A minibinder for a bacterial ORF6N domain-containing protein

The starting design was a 63-residue minibinder that laid two helices against a largely helical surface of its target, a bacterial ORF6N domain-containing protein.

Target sequence: MDQLVPIEGIEAKILLIRGQKVMLDRDLAELYEVPTKRLNEQVKRNVKRFPEDFMFQLTKEERLEVVAICDHLKPLKHSSQLPYAFTEQGVLMLSSVLNSERAILVNIQIMRTFTKLRRILASHEDLRKKIEAMENKYDIQFKAVFDAIKSLMSPPTKE

Starting design: QKSKKERREELKELREDLNDLKNLAEYYRKNSSHSPLEKRIFSQIISLIDYMFDIVDELEKKQ

Modelled complex:
């Protein structure tokens, strides 16, 4: 089971932003062994493949939050450019624009990591059912909070 | 009917459900020691549950 990158290293690069599981352009570029600028150029050339539910740019506030939580992102604190975040679907799309064997193989590992997380979160069905029961039982004013919790537990791709 | 007694009873029931939900989320966080991402997800869920406790506290003050 020897892989190009350790799965734990991929998991450490998955962030929670806007209630979604995402990875940053600089972390993906590192895994793919390409410069971040090169990755972003390919995305820009293929922007139609990256709708807003596949990719978005962090706000300054989101960058500060991420830097505060993740030690490996501390250098990002003073970057002049706000990073792009890619959802699971956005990462999958990157394999189609990066045309390298390493990008393909690393993306397979990343997709398997998202599948592992989806299976782990799905195994907490009793928590999800409790949240849904409470949502149906109590006042609408709590709906926004229940929706946020459900988003954190959901698979990145909505069916 | 939304009597003062019914509202108080509803808030008490909500607090009990939130406590159960938090205990469950904390159990899963404790058992996710091999997945830093899973641990972070449950920590955020617990924070949202605590925010709901704050809302309940405010509703109880409004009589």
């Amino acid at each position: 089971m020897d892989q190009l990158v350790p799965i734990e290293g991929i998991e450490a690069k998955i962030l929670l932003i806007r209630g979604q599981k995402v990875m940053l352009d600089r972390d993906l570029a590192e895994l793919y062994e390409v410069p971040t600028k090169r990755l972003n150029e390919q995305v820009k050339r293929n922007v139609k493949r990256f709708p807003e539910d596949f990719m978005f740019q962090l706000t300054k506030e989101e960058r500060l939050e991420v830097v505060a939580i993740c030690d490996h992102l501390k250098p990002l604190k003073h970057s002049s450019q706000l990073p792009y975040a890619f959802t699971e679907q956005g990462v999958l799309m990157l394999s189609s624009v990066l045309n390298s064997e390493r990008a393909i193989l690393v993306n397979i590992q990343i997709m398997r990591t998202f599948t592992k997380l989806r299976r782990i979160l799905a195994s907490h069905e009793d928590l999800r059912k409790k949240i849904e029961a409470m949502e149906n039982k109590y006042d609408i004013q709590f709906k926004a909070v229940f929706d946020a919790i459900k988003s954190l537990m959901s698979p990145p791709t909505k069916e | 009917q939304k009597s003062k007694k019914e509202r108080r009873e509803e808030l008490k029931e909500l607090r009990e459900d939130l406590n159960d939900l938090k205990n469950l989320a904390e159990y899963y966080r404790k058992n996710s020691s091999h997945s830093p991402l899973e641990k972070r997800i449950f920590s955020q869920i617990i924070s949202l549950i605590d925010y709901m406790f704050d809302i309940v506290d405010e509703l109880e003050k409004k009589q």

Every structure and outcome here was computed, and none was measured. The binder's first helix ran along the target from His124 to Phe142, mixing hydrophobic contacts with salt bridges. Its second helix covered the target's nonpolar side chains from Phe142 to Met153 and reached Leu117, Leu121 and a loop at Ile14. At each step, a script made substitutions in the best design so far, which I call the baseline.

1. The first step tried D17Y+E38Y+I41W; predicted binding dropped. Binder Asp17 had formed salt bridges with target Lys130 and Lys137, Glu38 had hydrogen-bonded to target His124, and Ile41 had rested against target Leu121 and Leu152. The variant could not be placed reliably, so lost charge pairing and aromatic crowding were only possible explanations.

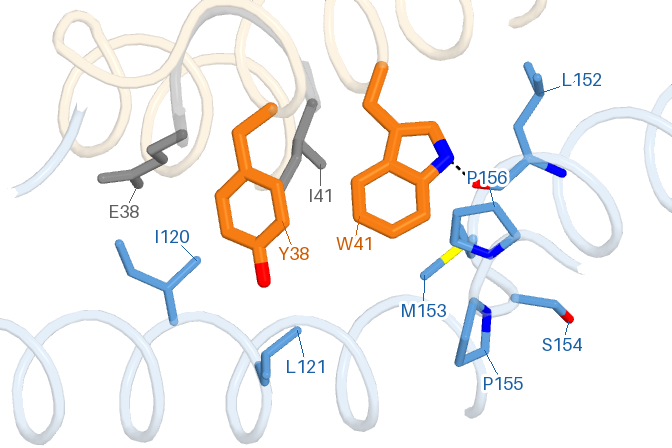
I41W and E38Y near target Ile120, Leu121 and Leu152, with old side chains gray, new ones orange and target residues blue. Here and below, any dashes link polar atoms that lie close in one sampled model; the text goes by what most predictions agree on, which may be fewer bonds.

2. The way I saw it, E10R+L14S+I49K was a loss for predicted binding. Binder Glu10 and Leu14 had leaned on target Tyr138, with Leu14 also reaching Phe142, while Ile49 had grazed target Ile149. No trustworthy pose emerged. Making hydrophobic positions polar may have hurt, but no substitution could be singled out.

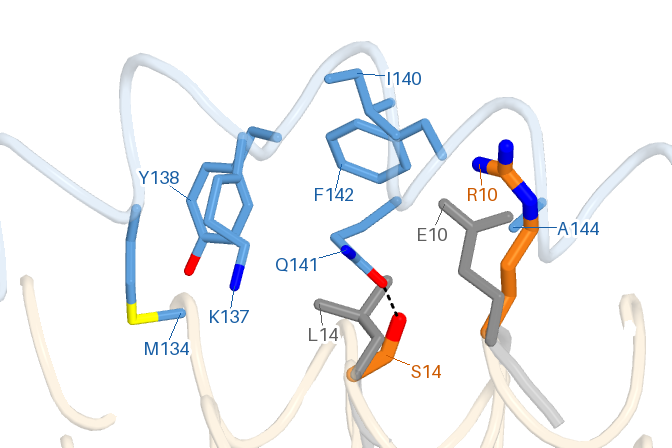
L14S and E10R beside target Lys137, Tyr138 and Phe142.

3. The D17N+R40L+I55V variant was set against the baseline, and its computed binding was inferior. Its placement was uncertain. Chemically, it gave up the charge facing target Lys130 and Lys137, a hydrogen-bond donor to the backbone of target Ile14, and some bulk beside target Phe142.

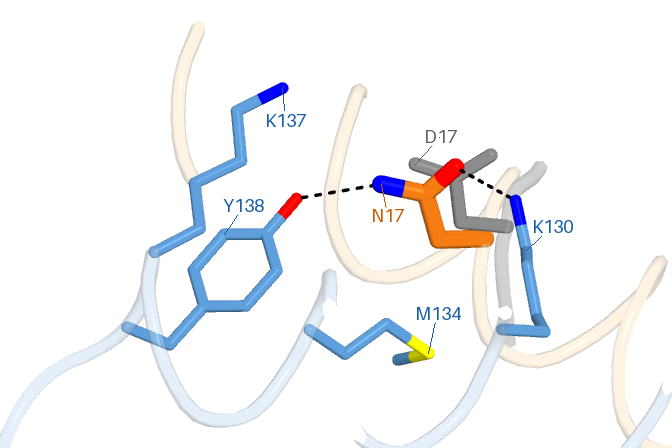
D17N with target Lys130, Met134, Lys137 and Tyr138.

4. The P36T variant — no gain, no loss in predicted binding. Threonine, like proline, only brushed target Glu11, which probably left little to change. The starting design remained the baseline.

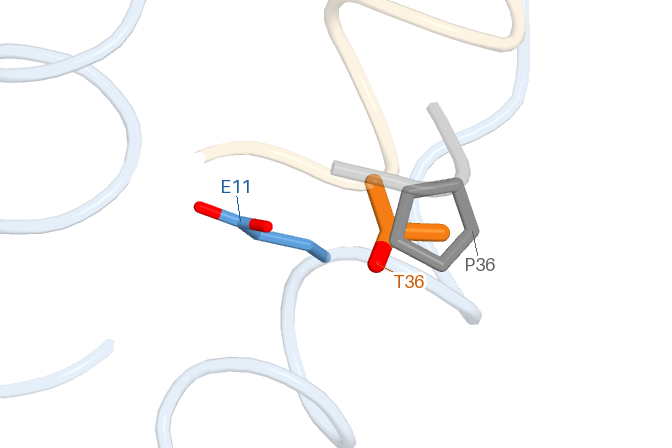
P36T beside target Glu11.

5. This step tried E10Y; binding rose, per the model, and the variant became the baseline. Binder Tyr10 kept the glutamate's contact with target Tyr138 and added a hydrogen bond to the backbone of target Asp139. That bond may have helped, or an aromatic ring may simply have suited Tyr138 better than a carboxylate did.

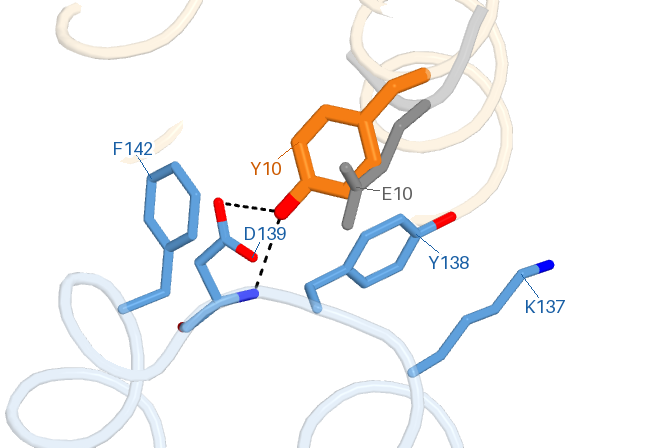
E10Y with target Tyr138, Asp139 and Phe142.

6. To my eye, L24R was a non-event for modelled binding, and it was not kept. Binder Leu24 had lain against target Asp126 and Leu127. Arginine retained the Leu127 contact and formed a salt bridge and a backbone hydrogen bond with Asp126, but it also approached the positive charge of target Lys130. Attraction and repulsion may have cancelled.

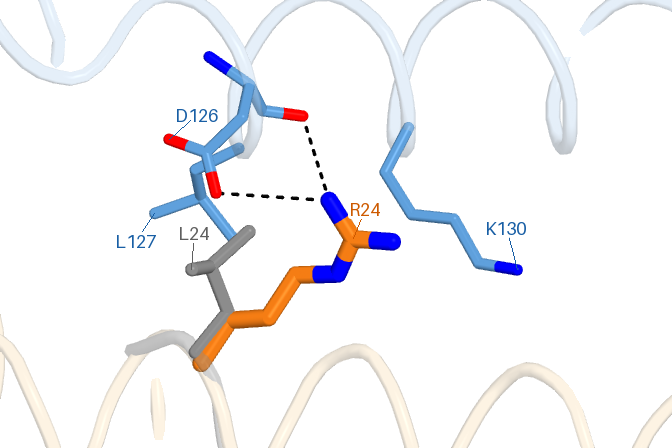
L24R with target Asp126, Leu127 and Lys130.

7. Set against the baseline, the L14M variant was indistinguishable in predicted binding and was left behind. Methionine touched target Tyr138 and Phe142 as leucine had, though a backbone hydrogen bond to Tyr138 disappeared. Either hydrophobic side chain apparently filled the space.

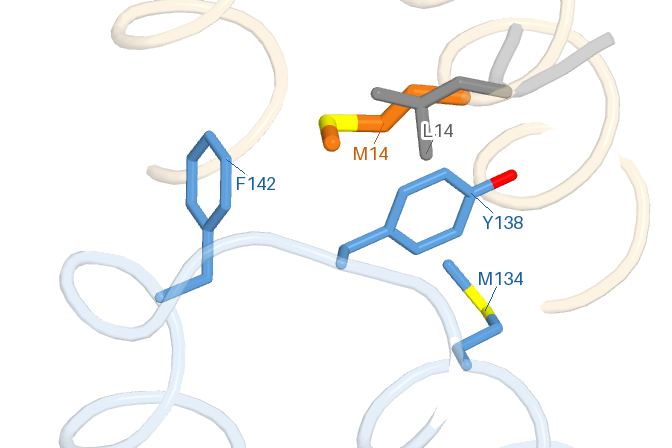
L14M with target Met134, Tyr138 and Phe142.

8. The L14M+A25V+P36T variant — a keeper, predicted to bind better, so all three substitutions went forward. Binder Met14 reproduced the leucine's contacts, this time including the backbone bond, and Thr36 still skimmed target Glu11. Binder Val25 settled against target Leu127, which alanine had hardly reached. Since L14M and P36T had each been neutral alone, I suspected the valine, but it was never tested by itself.

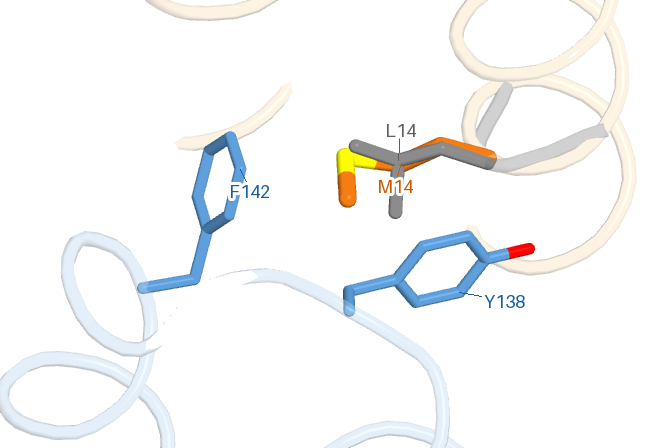
L14M beside target Tyr138 and Phe142, with the old binder laid onto the new pose.

9. Next came D20E+F42Y; computed binding rose, and both substitutions joined the baseline. Longer than aspartate by one methylene, binder Glu20 turned a glancing contact with target Lys130 into a salt bridge. Binder Tyr42 stayed against target His124, added a hydrogen bond to it and reached target Leu121. Either change, or both, could have supplied the gain.

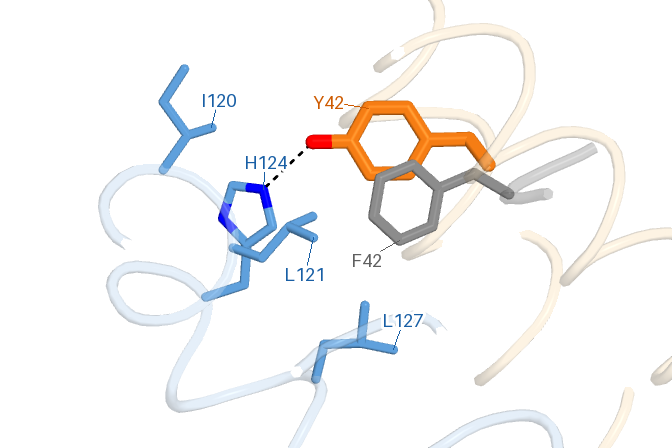
F42Y with target Ile120, Leu121, His124 and Leu127.

10. As I read it, I55T made no real difference to predicted binding, and the baseline stood. Threonine met target Phe142 as isoleucine had. Elsewhere, binder Tyr10 lost its hydrogen bonding to target Asp139 at no evident cost, which suggested that the tyrosine's benefit did not rest on that bonding alone.

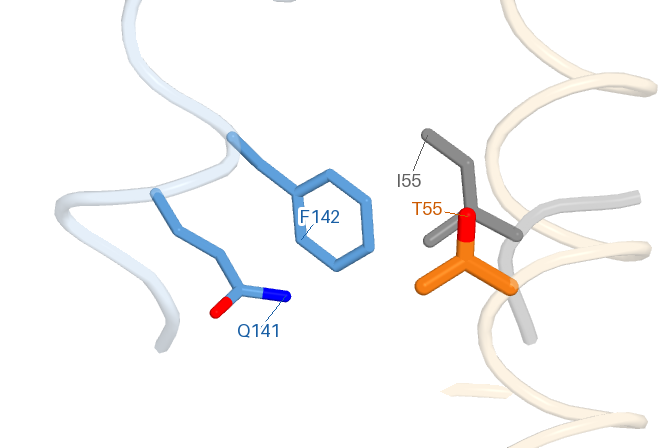
I55T beside target Gln141 and Phe142.

11. The I45S variant was compared with the baseline, and its modelled binding was inferior. Binder Ile45 had nestled among target Ile149, Leu152 and Met153, all of which serine scarcely reached. Binder Tyr42 also shifted from target Leu121 and His124 toward Ile120 and Met153. A small polar side chain probably left this greasy patch poorly covered.

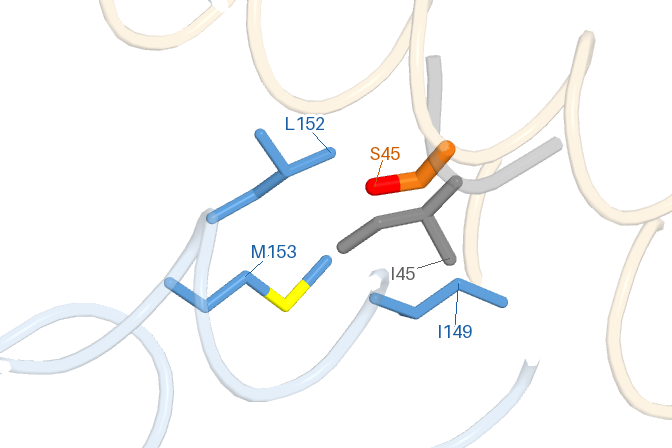
I45S with target Ile149, Leu152 and Met153.

12. The D17N+R40V variant — one to drop, predicted to bind far worse. Binder Asp17 had paired with target Lys130 and Lys137, and Arg40 had hydrogen-bonded to the target backbone at Glu11 and Ile14. Neutral asparagine could form no salt bridge, and valine offered no side-chain donor. Without a dependable pose, I could not say what contacts remained.

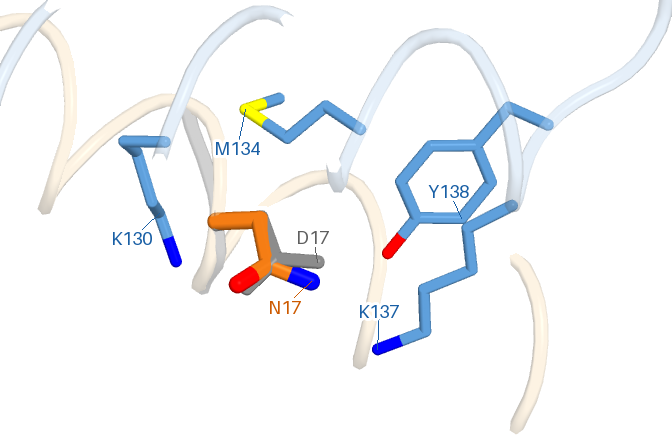
D17N near target Lys130, Lys137 and Tyr138, with the variant laid onto the earlier design's pose.

13. This step tried Y28S; binding dropped steeply, per the model. Binder Tyr28 had spread over target His124, Asp126 and Leu127 and hydrogen-bonded to Asp126. Serine kept only a faint touch on His124, while binder Leu24 lost target Asp126 and binder Tyr42 lost target Leu121. The ring seemed both to cover the target and to steady nearby contacts.

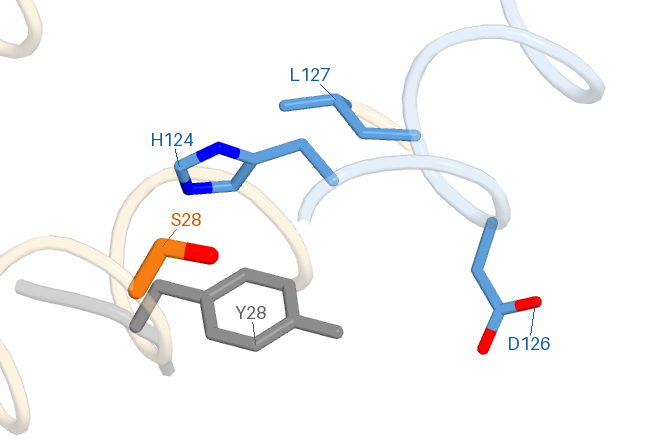
Y28S with target His124, Asp126 and Leu127.

14. The way I saw it, R40Q was a gain for predicted binding, and it entered the baseline. Arginine had bonded to the target backbone at Glu11 and Ile14. Glutamine bonded to the backbone of target Leu16 instead and lay against that residue and Ile69. Binder Thr36 gained hydrogen bonds to the target backbone at Glu11 and Ala12, although binder Leu37 and Ile41 shed some contacts. The shorter, neutral side chain may have let this end of the helix seat more snugly.

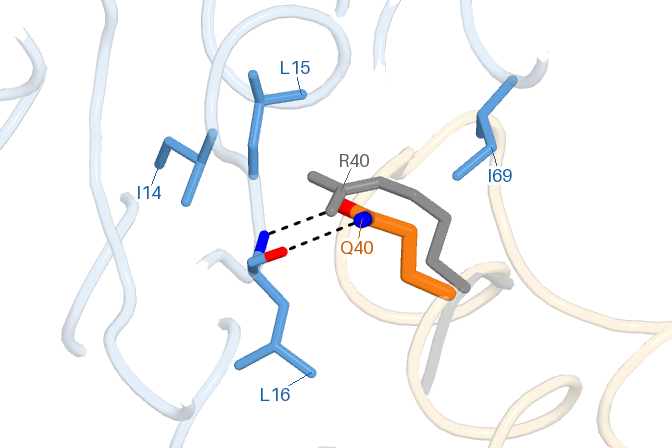
R40Q with target Ile14, Leu16 and Ile69, with the old binder laid onto the new pose.

15. Set against the baseline, the D17A+I41F variant was far inferior in computed binding. Binder Ala17 touched only target Met134, having lost the salt bridges to Lys130 and Lys137 and the hydrogen bond to Tyr138. Binder Phe41 added contacts with target His124 and Met153, but binder Ile45 lost target Leu152. I suspected the missing aspartate, though crowding by the ring could also have contributed.

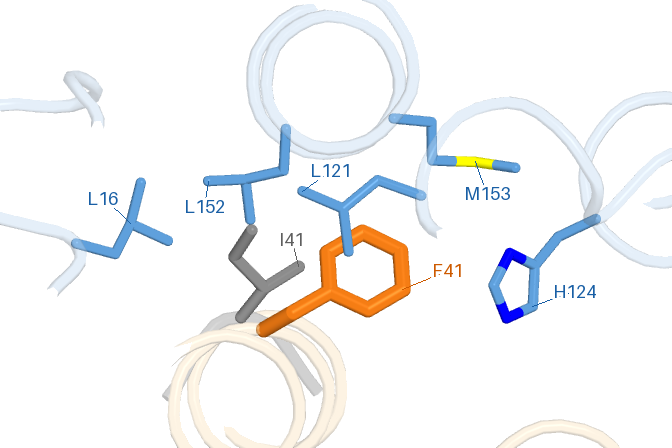
I41F with target Leu121, His124, Leu152 and Met153.

16. The E38A variant — neither gain nor loss in modelled binding, so it was not adopted. By then, binder Glu38 only grazed target Leu117, Ile120 and Leu121. Alanine made no lasting contact, and the position appeared to contribute little.

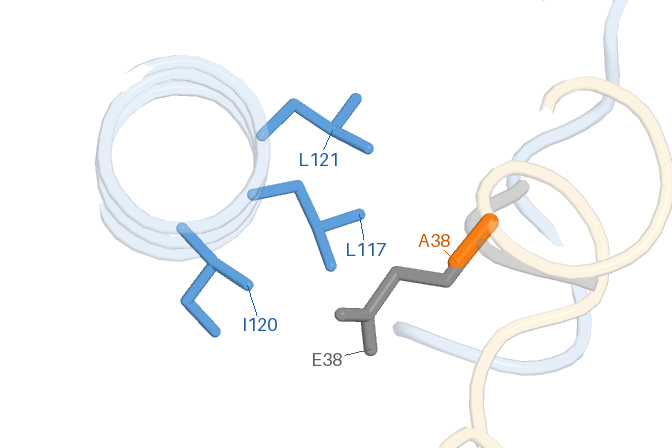
E38A near target Leu117, Ile120 and Leu121.

17. Next came H34N+Q44L; predicted binding held steady, and so did the baseline. In the binder's loop, Asn34 stayed at the fringe of target Glu11 and Ala12, like the histidine before it. Binder Leu44 met target Leu152 as glutamine had, so the added hydrophobicity found no new partner.

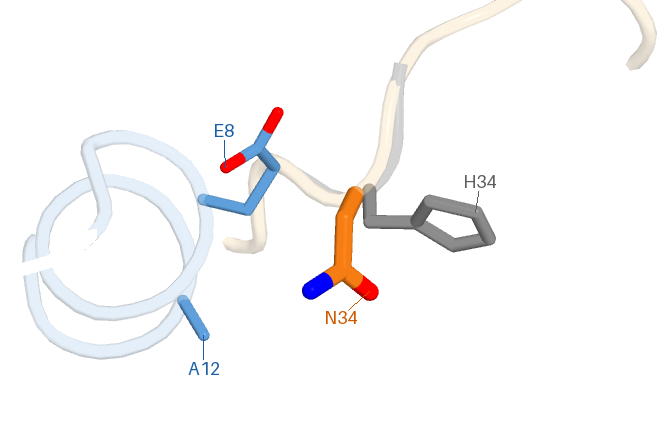
H34N near target Glu8 and Ala12.

18. To my mind, Y28S+E38S+L59I was a loss for computed binding. Binder Ser28 again gave up the hydrogen bond to target Asp126 and close contact with His124. Binder positions 38 and 59 were marginal to the interface before and after. Given step 13, removal of the tyrosine was the likeliest cause.

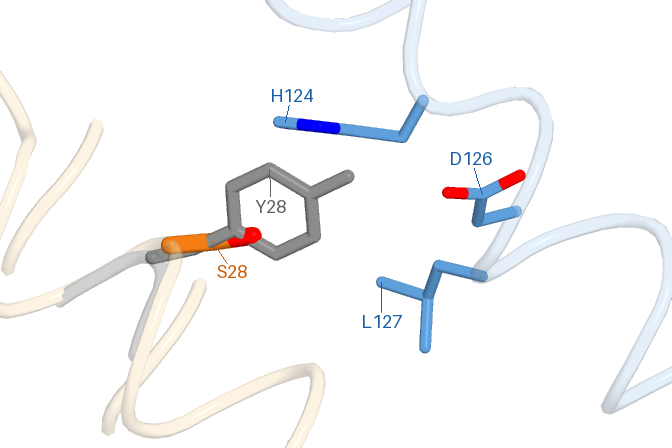
Y28S beside target His124, Asp126 and Leu127.

19. The T36F+L37I+L59K variant was set against the baseline, and its predicted binding was indistinguishable, so it was not kept. Binder Phe36 lay against target Leu15, Ile69 and Cys70, and binder Ile37 against target Ile14, Leu15 and Leu117. Their predecessors' hydrogen bonds to the target backbone at Glu11, Ala12 and Ile14 were gone, while binder Lys59 gained one to target Gln141. These changes may have offset one another.

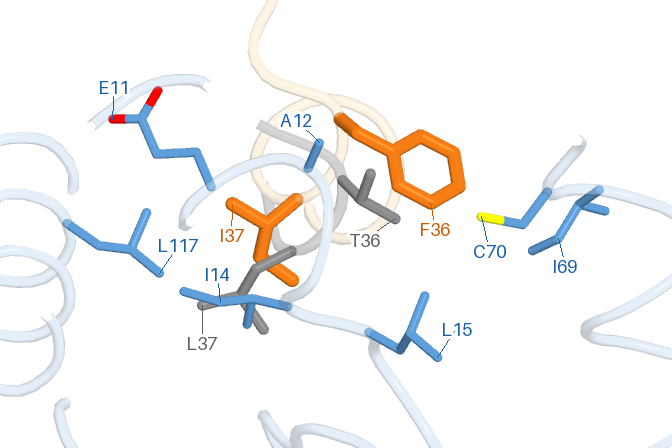
L37I and T36F with target Ile14, Leu15, Ile69, Cys70 and Leu117.

The best design was the baseline reached at step 14, carrying E10Y+L14M+D20E+A25V+P36T+R40Q+F42Y. It was predicted to bind far better than the start, and its interface was modelled with confidence.

Final design: QKSKKERREYLKEMREDLNELKNLVEYYRKNSSHSTLEKQIYSQIISLIDYMFDIVDELEKKQ

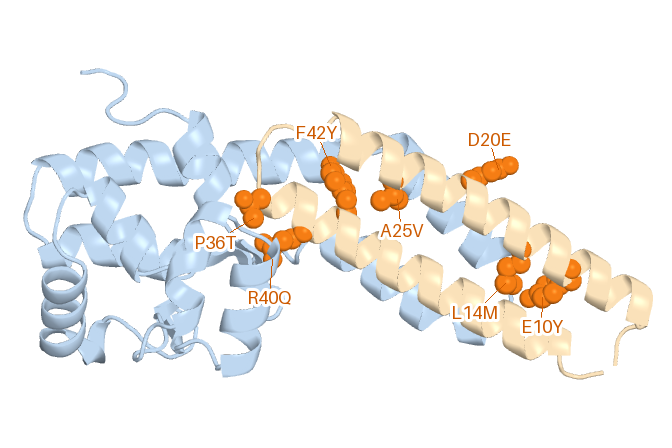
The whole final complex, with the target pale blue, the binder pale orange and side chains that differ from the start as orange spheres.

So what did this target want? The predictions most clearly favored binder Tyr28, against target His124 and Asp126, and the hydrophobic bulk of binder Ile45, against target Ile149, Leu152 and Met153. They also appeared to favor binder Asp17 between target Lys130 and Lys137: every variant lacking it fared worse, though it was never changed alone. Binder Leu21, Leu48 and Met52 supplied further nonpolar contact but went untested.

Around that core, the predictions favored tyrosine at binder position 10 and glutamine at 40, each shown by a single substitution, and accepted leucine or methionine at 14. Binder Val25, Glu20 and Tyr42 arrived in favorable combinations, offering a hydrophobic contact, a salt bridge and a hydrogen bond, respectively. The predictions argued against serine at 28 or 45 and against removing the charge at 17. Less certainly, they disfavored large aromatics at 41 and polar side chains at 14 and 49. The binder's edge positions 34, 38 and 59 showed little promise for improving predicted binding.